The target is 5-hydroxyisourate hydrolase from Phytophthora.

Target sequence: MYKSPVTSHVLDTSRGCPAGNVHVELQFLQGGDWLRVNGGRTNDDGRVTNDLVPETSTFGQGTYRMVFHTKEYFDATGVAEYFYPEVTIAFIVKDPTQHFHVPLLINPFGYSTGGNDF

Starting minibinder sequence: QLLVEVTPEDGDQPFTLYVFQTSDDDFDAWVEVDGRIKELDDDDVEFEIDGNTVSVTIPDYDLEVEVRFRRQ

Predicted starting complex, target first:
């Protein structure tokens, strides 16, 4: 049973709930360009339901980033003012056999994240 | 769905606790310390439900709180 080595979970602290239906994209830095690895959307619990690293893809060392399309989310949930149209979190993969979870807390004017420490 | 409680300032280690209800009678908890967040798993946090109150116990932080919630 395959499990993606990269996962994410999004909470909306301004609404007090998981951030559902947030469009999320994983990218890989190659030669100065960001290449798309995959994308998905958070479910009602705020978790990305599809494999951000597909089983058919090679997952290697390097610099990756997650792009959270927060403008779309805020627009869909009726937020009148927000500062960040997207949130981009870059992270380094030194050992591709490990799991990389990118959690995100969002509100219209701020966000917080943390690295793997579980 | 999101049940939030901020740690009092008179603690030795300030942090923010986020407790949220999933789609059932289940709860998840996150902590934020110095701008870093950590999701808690079953080994880190315990939930006890009594009516519309959930008791949240986090041994690593010597924390036990009660949070009221609304059933869906």
């Amino acid at each position: 049973m395959y499990k993606s080595p990269v996962t994410s979970h999004v909470l909306d602290t301004s609404r007090g709930c998981p951030a559902g239906n947030v469009h999320v994209e994983l990218q890989f830095l190659q030669g100065g360009d960001w290449l798309r690895v995959n994308g998905g959307r958070t479910n009602d619990d705020g978790r990305v339901t599809n494999d951000l690293v597909p089983e058919t893809s090679t997952f290697g060392q390097g610099t990756y980033r997650m792009v959270f399309h927060t403008k779309e989310y805020f627009d869909a949930t009726g937020v009148a003012e927000y500062f960040y149209p997207e949130v981009t979190i870059a992270f380094i993969v030194k050992d591709p056999t490990q799991h990389f979870h990118v959690p995100l807390l969002i509100n219209p004017f701020g966000y917080s994240t943390g690295g793997n420490d579980f | 769905q999101l049940l939030v409680e901020v740690t009092p300032e008179d603690g030795d280690q300030p942090f923010t606790l986020y407790v949220f209800q999933t789609s059932d009678d289940d709860f998840d908890a996150w902590v934020e310390v110095d701008g870093r967040i950590k999701e808690l798993d079953d080994d880190d946090v315990e939930f006890e439900i009594d009516g519309n109150t959930v008791s949240v116990t986090i041994p690593d932080y010597d924390l036990e709180v009660e949070v009221r919630f609304r059933r869906q």

All structures and effects described here come from computation, and none has been measured in an experiment.

## Mutant 1

The substitution is Trp30 to Phe, in the binder's third strand. The starting design has no reliably modelled pose, so Trp30 has no known partners.

The mutant is a far better predicted binder and becomes the baseline. Phe30 lies against target His9, Leu11 and Leu105. The smaller ring probably fits this largely nonpolar strand surface more easily than the bulky indole.

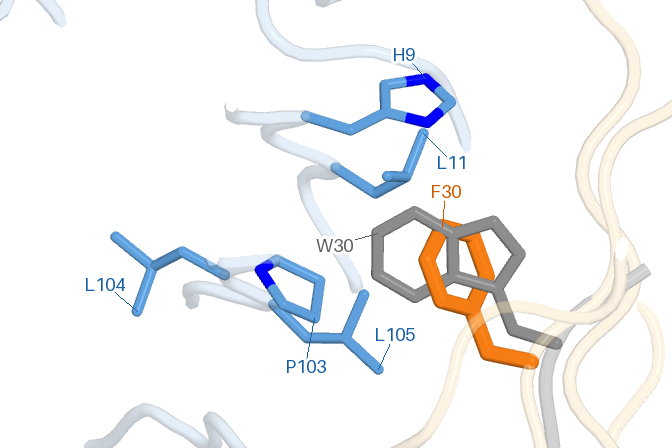
Trp30 to Phe near target His9, Leu11 and Leu105, with the old side chain gray, the new one orange and target residues blue. Only one of the repeated predictions is pictured each time, with dashes for its possible hydrogen bonds; the text goes by what most predictions agree on, which may be fewer bonds.

## Mutant 2

Binder Glu32 to Leu is paired with Arg36 to Thr, in the fourth strand. Glu32 hydrogen-bonds to target Ser112, and Arg36 rests on target Phe118.

Predicted binding is essentially unchanged, and the baseline stays. Leu32 has no lasting partner, and Thr36 only grazes target Thr113 and Gly114. Binder Lys38 leaves target Phe118, while binder Thr22 meets target Asp45. The lost contacts seem dispensable, or are offset by the new one.

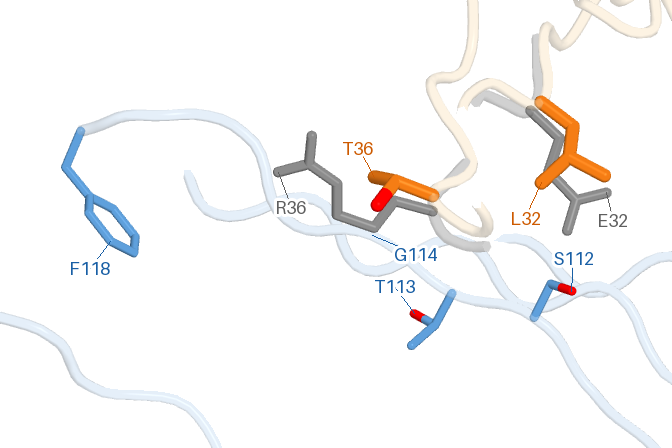
Glu32 to Leu and Arg36 to Thr, with target Ser112, Thr113, Gly114 and Phe118.

## Mutant 3

The binder takes Phe20 to Gln, in the second strand, and Ile37 to Tyr, in the fourth. Phe20 covers target Leu11, Gly16, Cys17 and Leu105. Ile37 nestles against target Pro103, Leu104, Leu105, Ser112 and Thr113, with a backbone-to-backbone hydrogen bond to Thr113.

The predicted effect is strongly negative, and no dependable pose remains. Gln puts a polar amide on a greasy patch and Tyr may be too large for its site; either could be responsible.

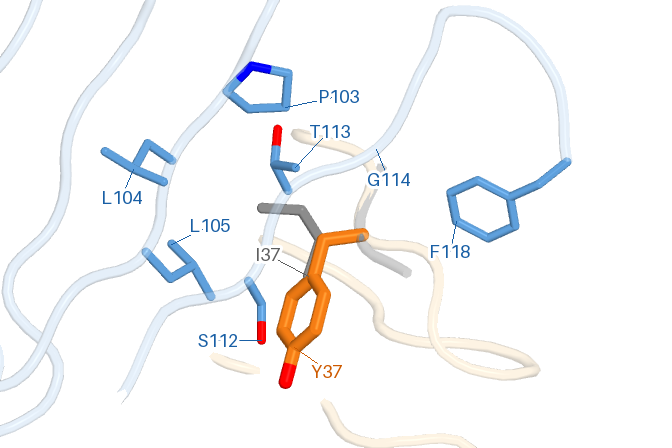
Ile37 to Tyr, overlaid on the baseline pose, with target Pro103, Leu105 and Thr113.

## Mutant 4

Binder Val33 to Glu comes with Ile37 to Phe. Val33 contacts target Phe118, and Ile37 occupies the site between target Pro103 and Thr113.

This pair is predicted to weaken binding greatly, leaving the pose uncertain. A ring at 37 may again crowd the site, though a carboxylate beside target Phe118 could also be costly.

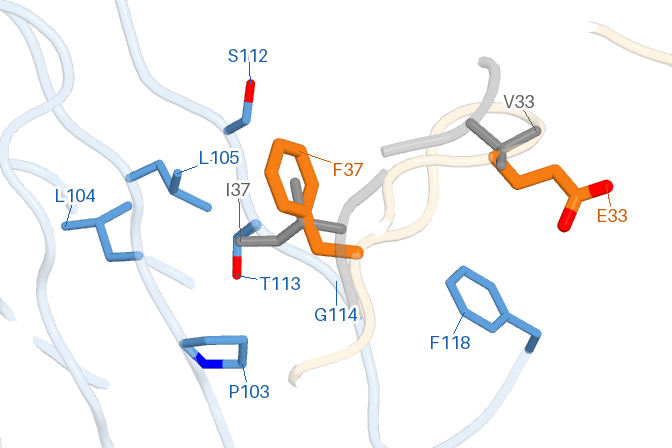
Val33 to Glu and Ile37 to Phe, with target Pro103, Leu105, Thr113 and Phe118.

## Mutant 5

The binder substitutions are Asp28 to Lys, Phe30 to Arg and Glu39 to Asp. Asp28 (third strand) and Glu39 (fourth) both touch target His9 and form salt bridges with target Arg47, and Glu39 hydrogen-bonds to target His9 and His101. Phe30 covers target His9, Leu11 and Leu105.

The result is a much poorer predicted binder, with no settled pose. New positive charges near target Arg47, the lost ring and the shorter acid at 39 are all plausible causes.

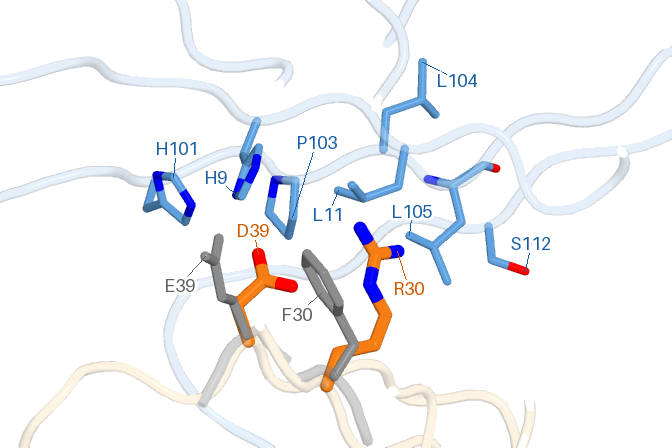
Phe30 to Arg and Glu39 to Asp, overlaid on the baseline pose, with target His9, Leu11 and His101.

## Mutant 6

Binder Phe20 to Leu and Ile37 to Val shrink the side chains facing target Leu11 and Pro103, respectively.

The predicted effect is neutral, so neither is kept. Leu20 touches target Leu11 and Pro18. Val37 gives up target Leu104 but retains the other partners and the backbone bond. Binder Tyr18, Thr22 and Phe30 gain contacts, while binder Ser23 loses its hydrogen bonds to target Asp45. Slightly smaller nonpolar residues appear tolerable here, at least together.

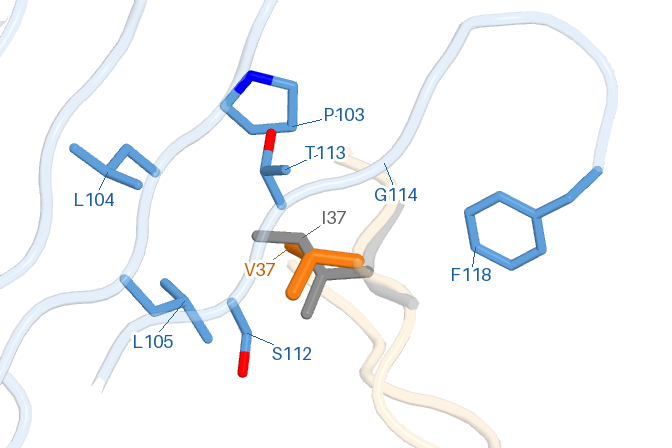
Ile37 to Val, with target Pro103, Leu104, Leu105 and Thr113.

## Mutant 7

This mutant combines binder Arg36 to Phe, Ile37 to Leu and Glu39 to Ala. The old residues contact target Phe118, the Pro103 site, and the His9, Arg47 and His101 cluster, respectively.

Predicted binding falls sharply, and the binder cannot be placed reliably. Ala cannot make the polar bonds of Glu39, a likely cost. Leu also lacks the β-branching that suits Ile and Val to strands.

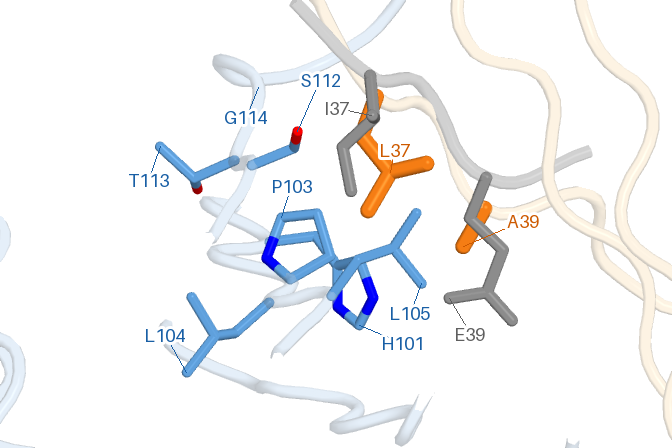
Ile37 to Leu and Glu39 to Ala, with target His101, Pro103 and Thr113.

## Mutant 8

Binder Phe20 to Ile and Phe30 to Ile replace the rings that share target Leu11 and Leu105.

The mutant is a far poorer predicted binder, without a trustworthy pose. Both positions remain nonpolar, which suggests that side-chain shape matters as well as greasiness.

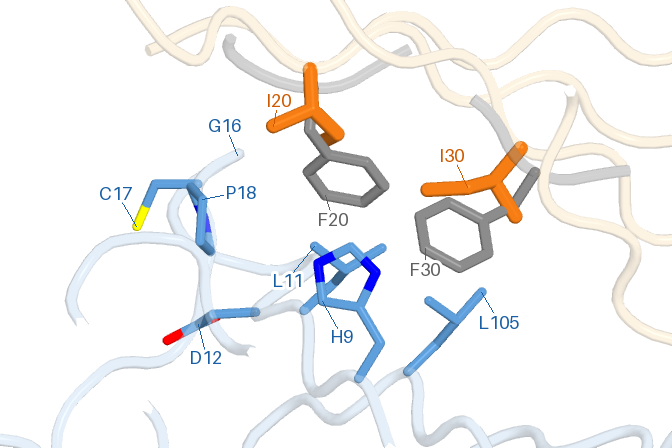
Phe20 to Ile and Phe30 to Ile, with target His9, Leu11, Cys17 and Leu105.

## Mutant 9

Binder Phe20 to Ile now accompanies Gln21 to Leu. Phe20 spans target Leu11, Gly16, Cys17 and Leu105, whereas Gln21 just brushes target Pro18.

The predicted effect is negative, though a pose survives. Ile20 reaches only target Leu11 and Pro18, and Leu21 finds no steady partner. Leu20 had the same partners in mutant 6, so contacts alone do not explain the drop. The larger loss in mutant 8 suggests that Phe30 matters.

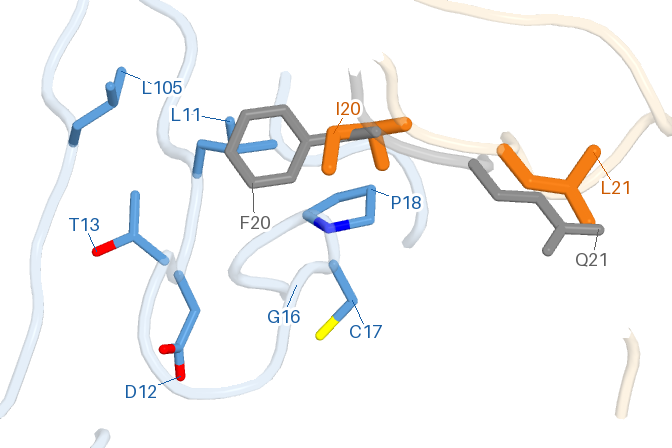
Phe20 to Ile and Gln21 to Leu, with target Leu11, Gly16, Cys17 and Pro18.

## Mutant 10

The binder carries Asp28 to Ser and Phe30 to Tyr. Asp28 pairs with target Arg47, and both old residues touch target His9.

These substitutions are predicted to weaken binding severely, and the pose becomes unreliable. Ser forfeits the salt bridge, and Tyr may push a hydroxyl into nonpolar packing; their effects cannot be separated.

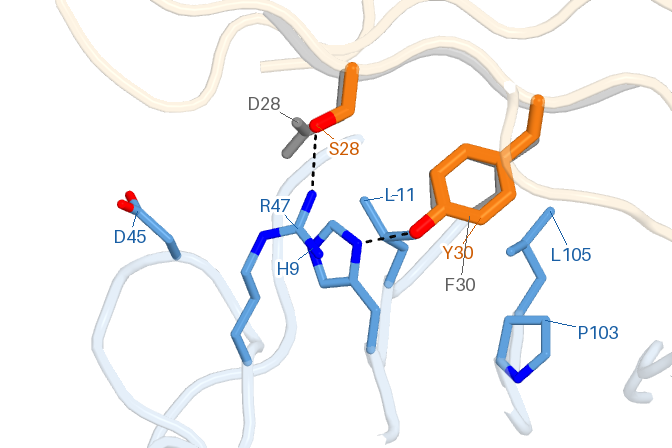
Asp28 to Ser and Phe30 to Tyr, with target His9, Leu11, Arg47 and Leu105.

## Mutant 11

The binder substitutions are Val31 to Leu, Ile37 to Val and Tyr61 to Lys. Val31, in the third strand, skims target Phe118. Ile37 fills the site by target Pro103, and Tyr61, in a loop, makes no stable target contact.

The trio is predicted to strengthen binding and forms the new baseline. Leu31 still only skims target Phe118, Val37 keeps the backbone bond, and Lys61 has no partner. Binder Tyr18 gains target Leu11, binder Phe20 trades target Gly16 for Pro18, and binder Phe30 reaches target Pro103. The sheet may settle more snugly, but no single substitution can be credited.

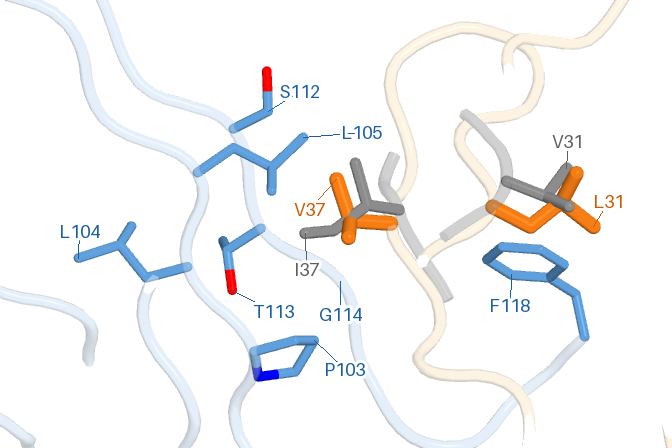
Val31 to Leu and Ile37 to Val, with target Pro103, Leu105, Thr113 and Phe118.

## Mutant 12

Binder Asp28 to Glu lengthens the acid that touches target His9 and pairs with target Arg47.

The predicted effect is large and negative. Glu28 keeps the salt bridge and hydrogen-bonds to target His9. However, binder Tyr18 loses target Leu11, binder Phe20 shifts from target Pro18 to Gly16, and binder Ser23 loses its backbone bond to target Asp45. The extra methylene probably nudges the binder out of position, so charge alone is not enough.

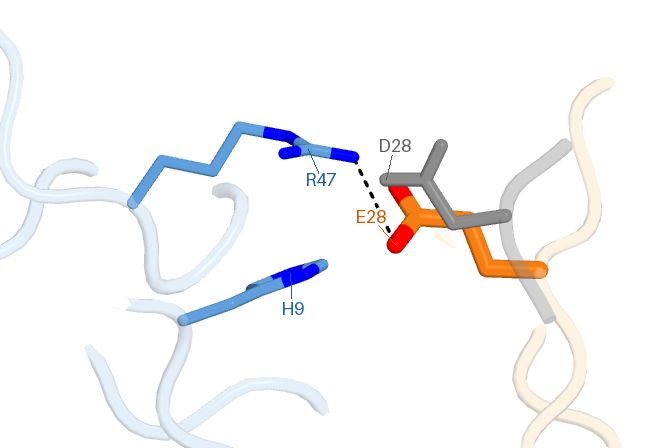
Asp28 to Glu, with target His9 and Arg47.

## Mutant 13

Binder Arg36 to Met is combined with Glu39 to Leu. Arg36 leans on target Phe118, and Glu39 bonds to target His9, Arg47 and His101.

A much poorer predicted binder results, with no clear pose. Since Arg36 seemed replaceable in mutant 2, the likelier cause is a hydrocarbon facing the polar partners of Glu39.

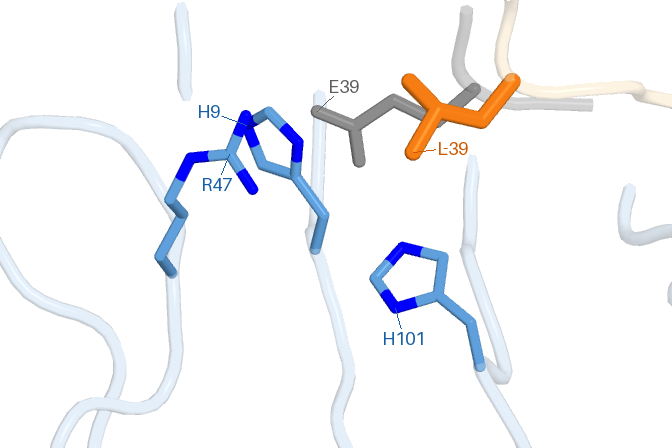
Glu39 to Leu, with target His9, Arg47 and His101.

## Mutant 14

The binder takes Phe20 to Asn, Ser23 to Asn and Glu39 to Asn. Phe20 now rests on target Leu11 and Pro18, loop residue Ser23 hydrogen-bonds to target Asp45, and Glu39 pairs with target Arg47.

The predicted effect is heavily negative, and the pose is unresolved. Losing both nonpolar cover at 20 and charge at 39 could account for it.

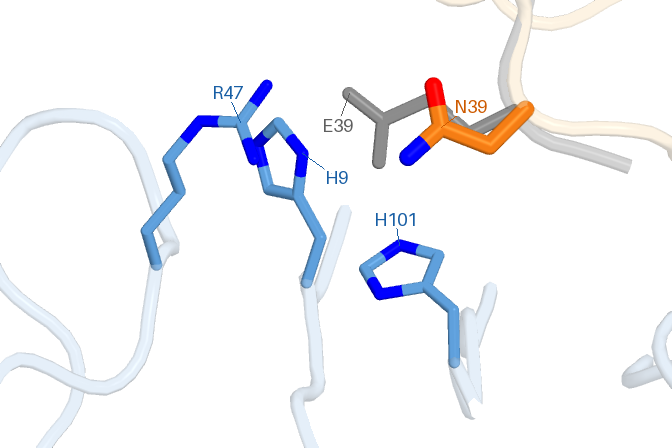
Glu39 to Asn, overlaid on the baseline pose, with target His9, Arg47 and His101.

## Mutant 15

Binder Phe20 to Trp enlarges the ring on target Leu11 and Pro18, and Leu31 to Gly removes a side chain that grazes target Phe118.

Together they are predicted to weaken binding greatly. Trp20 adds target His9 and binder Leu40 meets target Phe118, but binder Ser23 loses its hydrogen bonds to target Asp45. The indole may displace that loop, or flexible Gly may loosen the third strand.

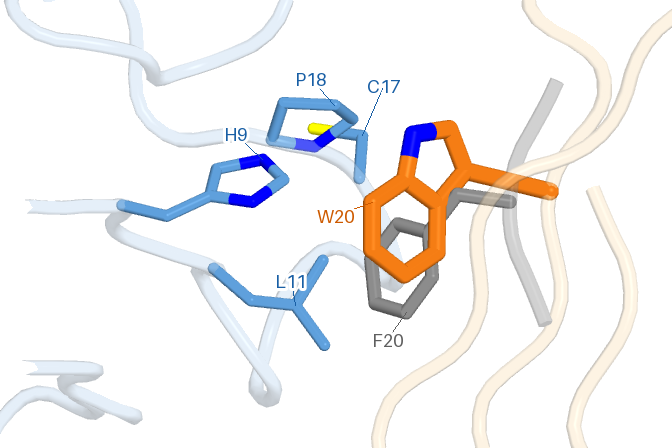
Phe20 to Trp, with target His9, Leu11, Cys17 and Pro18.

## Mutant 16

The binder substitutions are Phe30 to Arg and Glu39 to Lys. Phe30 now sits on target His9, Pro103 and Leu105, and Glu39 engages target His9, Arg47 and His101.

This is a far poorer predicted binder, and no convincing pose emerges. Lys39 would probably repel target Arg47, while Arg30 brings charge onto a mostly nonpolar patch.

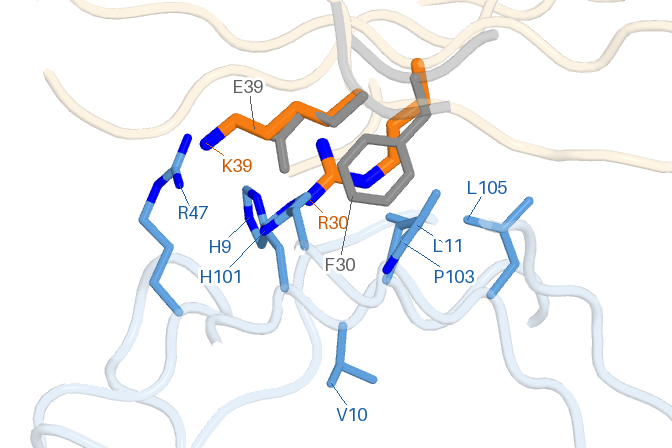
Phe30 to Arg and Glu39 to Lys, overlaid on the baseline pose, with target His9, Arg47, His101 and Leu105.

## Mutant 17

Binder Ser23 to Thr is paired with Arg36 to Asn. Ser23 hydrogen-bonds to target Asp45, including through the backbone, and Arg36 contacts target Phe118.

The predicted effect is positive, and this mutant becomes the baseline. Thr23 keeps those bonds and adds packing against target Asp44 and Asp45, while Asn36 still meets target Phe118. Binder Tyr18, Phe20 and Phe30 lose target Leu11, Pro18 and Leu105, respectively. The added methyl of Thr may improve the loop's fit, although Asn36 could also contribute.

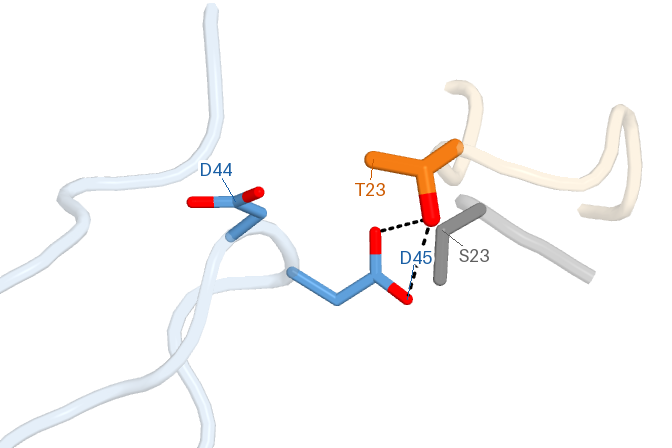
Ser23 to Thr, with target Asp44 and Asp45.

## Mutant 18

The binder carries Gln1 to Gly, Gly11 to Leu and Phe15 to Leu. Gln1, in the first strand, lightly touches target Gly16, Cys17 and Pro18; the other two lie in a loop without steady target contacts.

Predicted binding stays about level, and the baseline is retained. None of the new residues holds a target contact, and binder Asn36 slips off target Phe118. These positions are probably too peripheral to matter much.

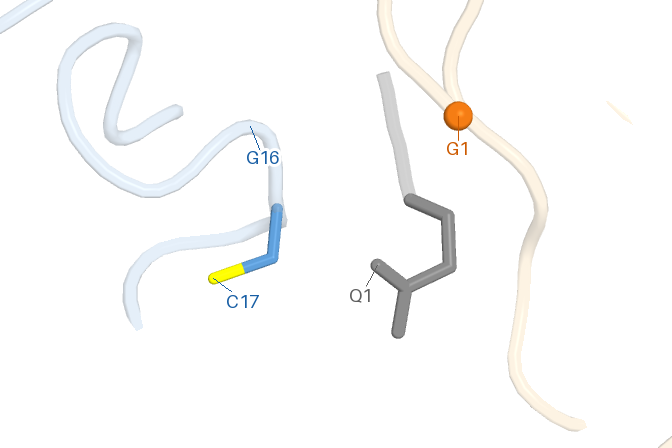
Gln1 to Gly, with target Gly16 and Cys17.

## What the predictions favor

The best design is mutant 17, a far better predicted binder than the start, with a confidently modelled interface. It carries Ser23 to Thr, Trp30 to Phe, Val31 to Leu, Arg36 to Asn, Ile37 to Val and Tyr61 to Lys.

Final sequence: QLLVEVTPEDGDQPFTLYVFQTTDDDFDAFLEVDGNVKELDDDDVEFEIDGNTVSVTIPDKDLEVEVRFRRQ

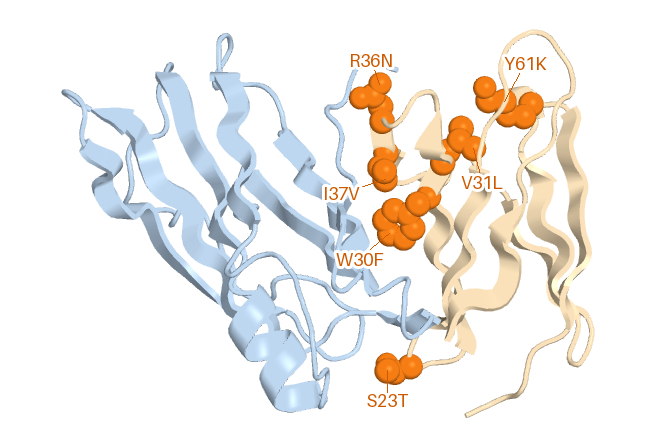
The final complex, with the target pale blue, the binder pale orange and side chains that differ from the start as orange spheres.

The predictions favor nonpolar cover over target Leu11, Pro103 and Leu105. Phe at binder position 30 has the clearest support, outperforming Trp as a lone substitution. Position 20 suits Phe and may tolerate Leu. Position 37 suits a small β-branched residue, Val or Ile, whose backbone pairs with target Thr113.

Beside this patch, target His9, Arg47 and His101 favor acids of particular reach: Asp at binder position 28 and Glu at 39. Every mutant altering either is a much poorer predicted binder, though only Asp28 to Glu was tested alone. At binder position 23, a small hydroxyl residue, Thr in the best design, suits target Asp45. Binder positions 32 and 36 appear more permissive.

The predictions argue against positive charge near target Arg47, a longer acid at binder position 28, polar or charged residues at 20 and 30, and aromatic rings at 37, although most of this evidence comes from combined substitutions.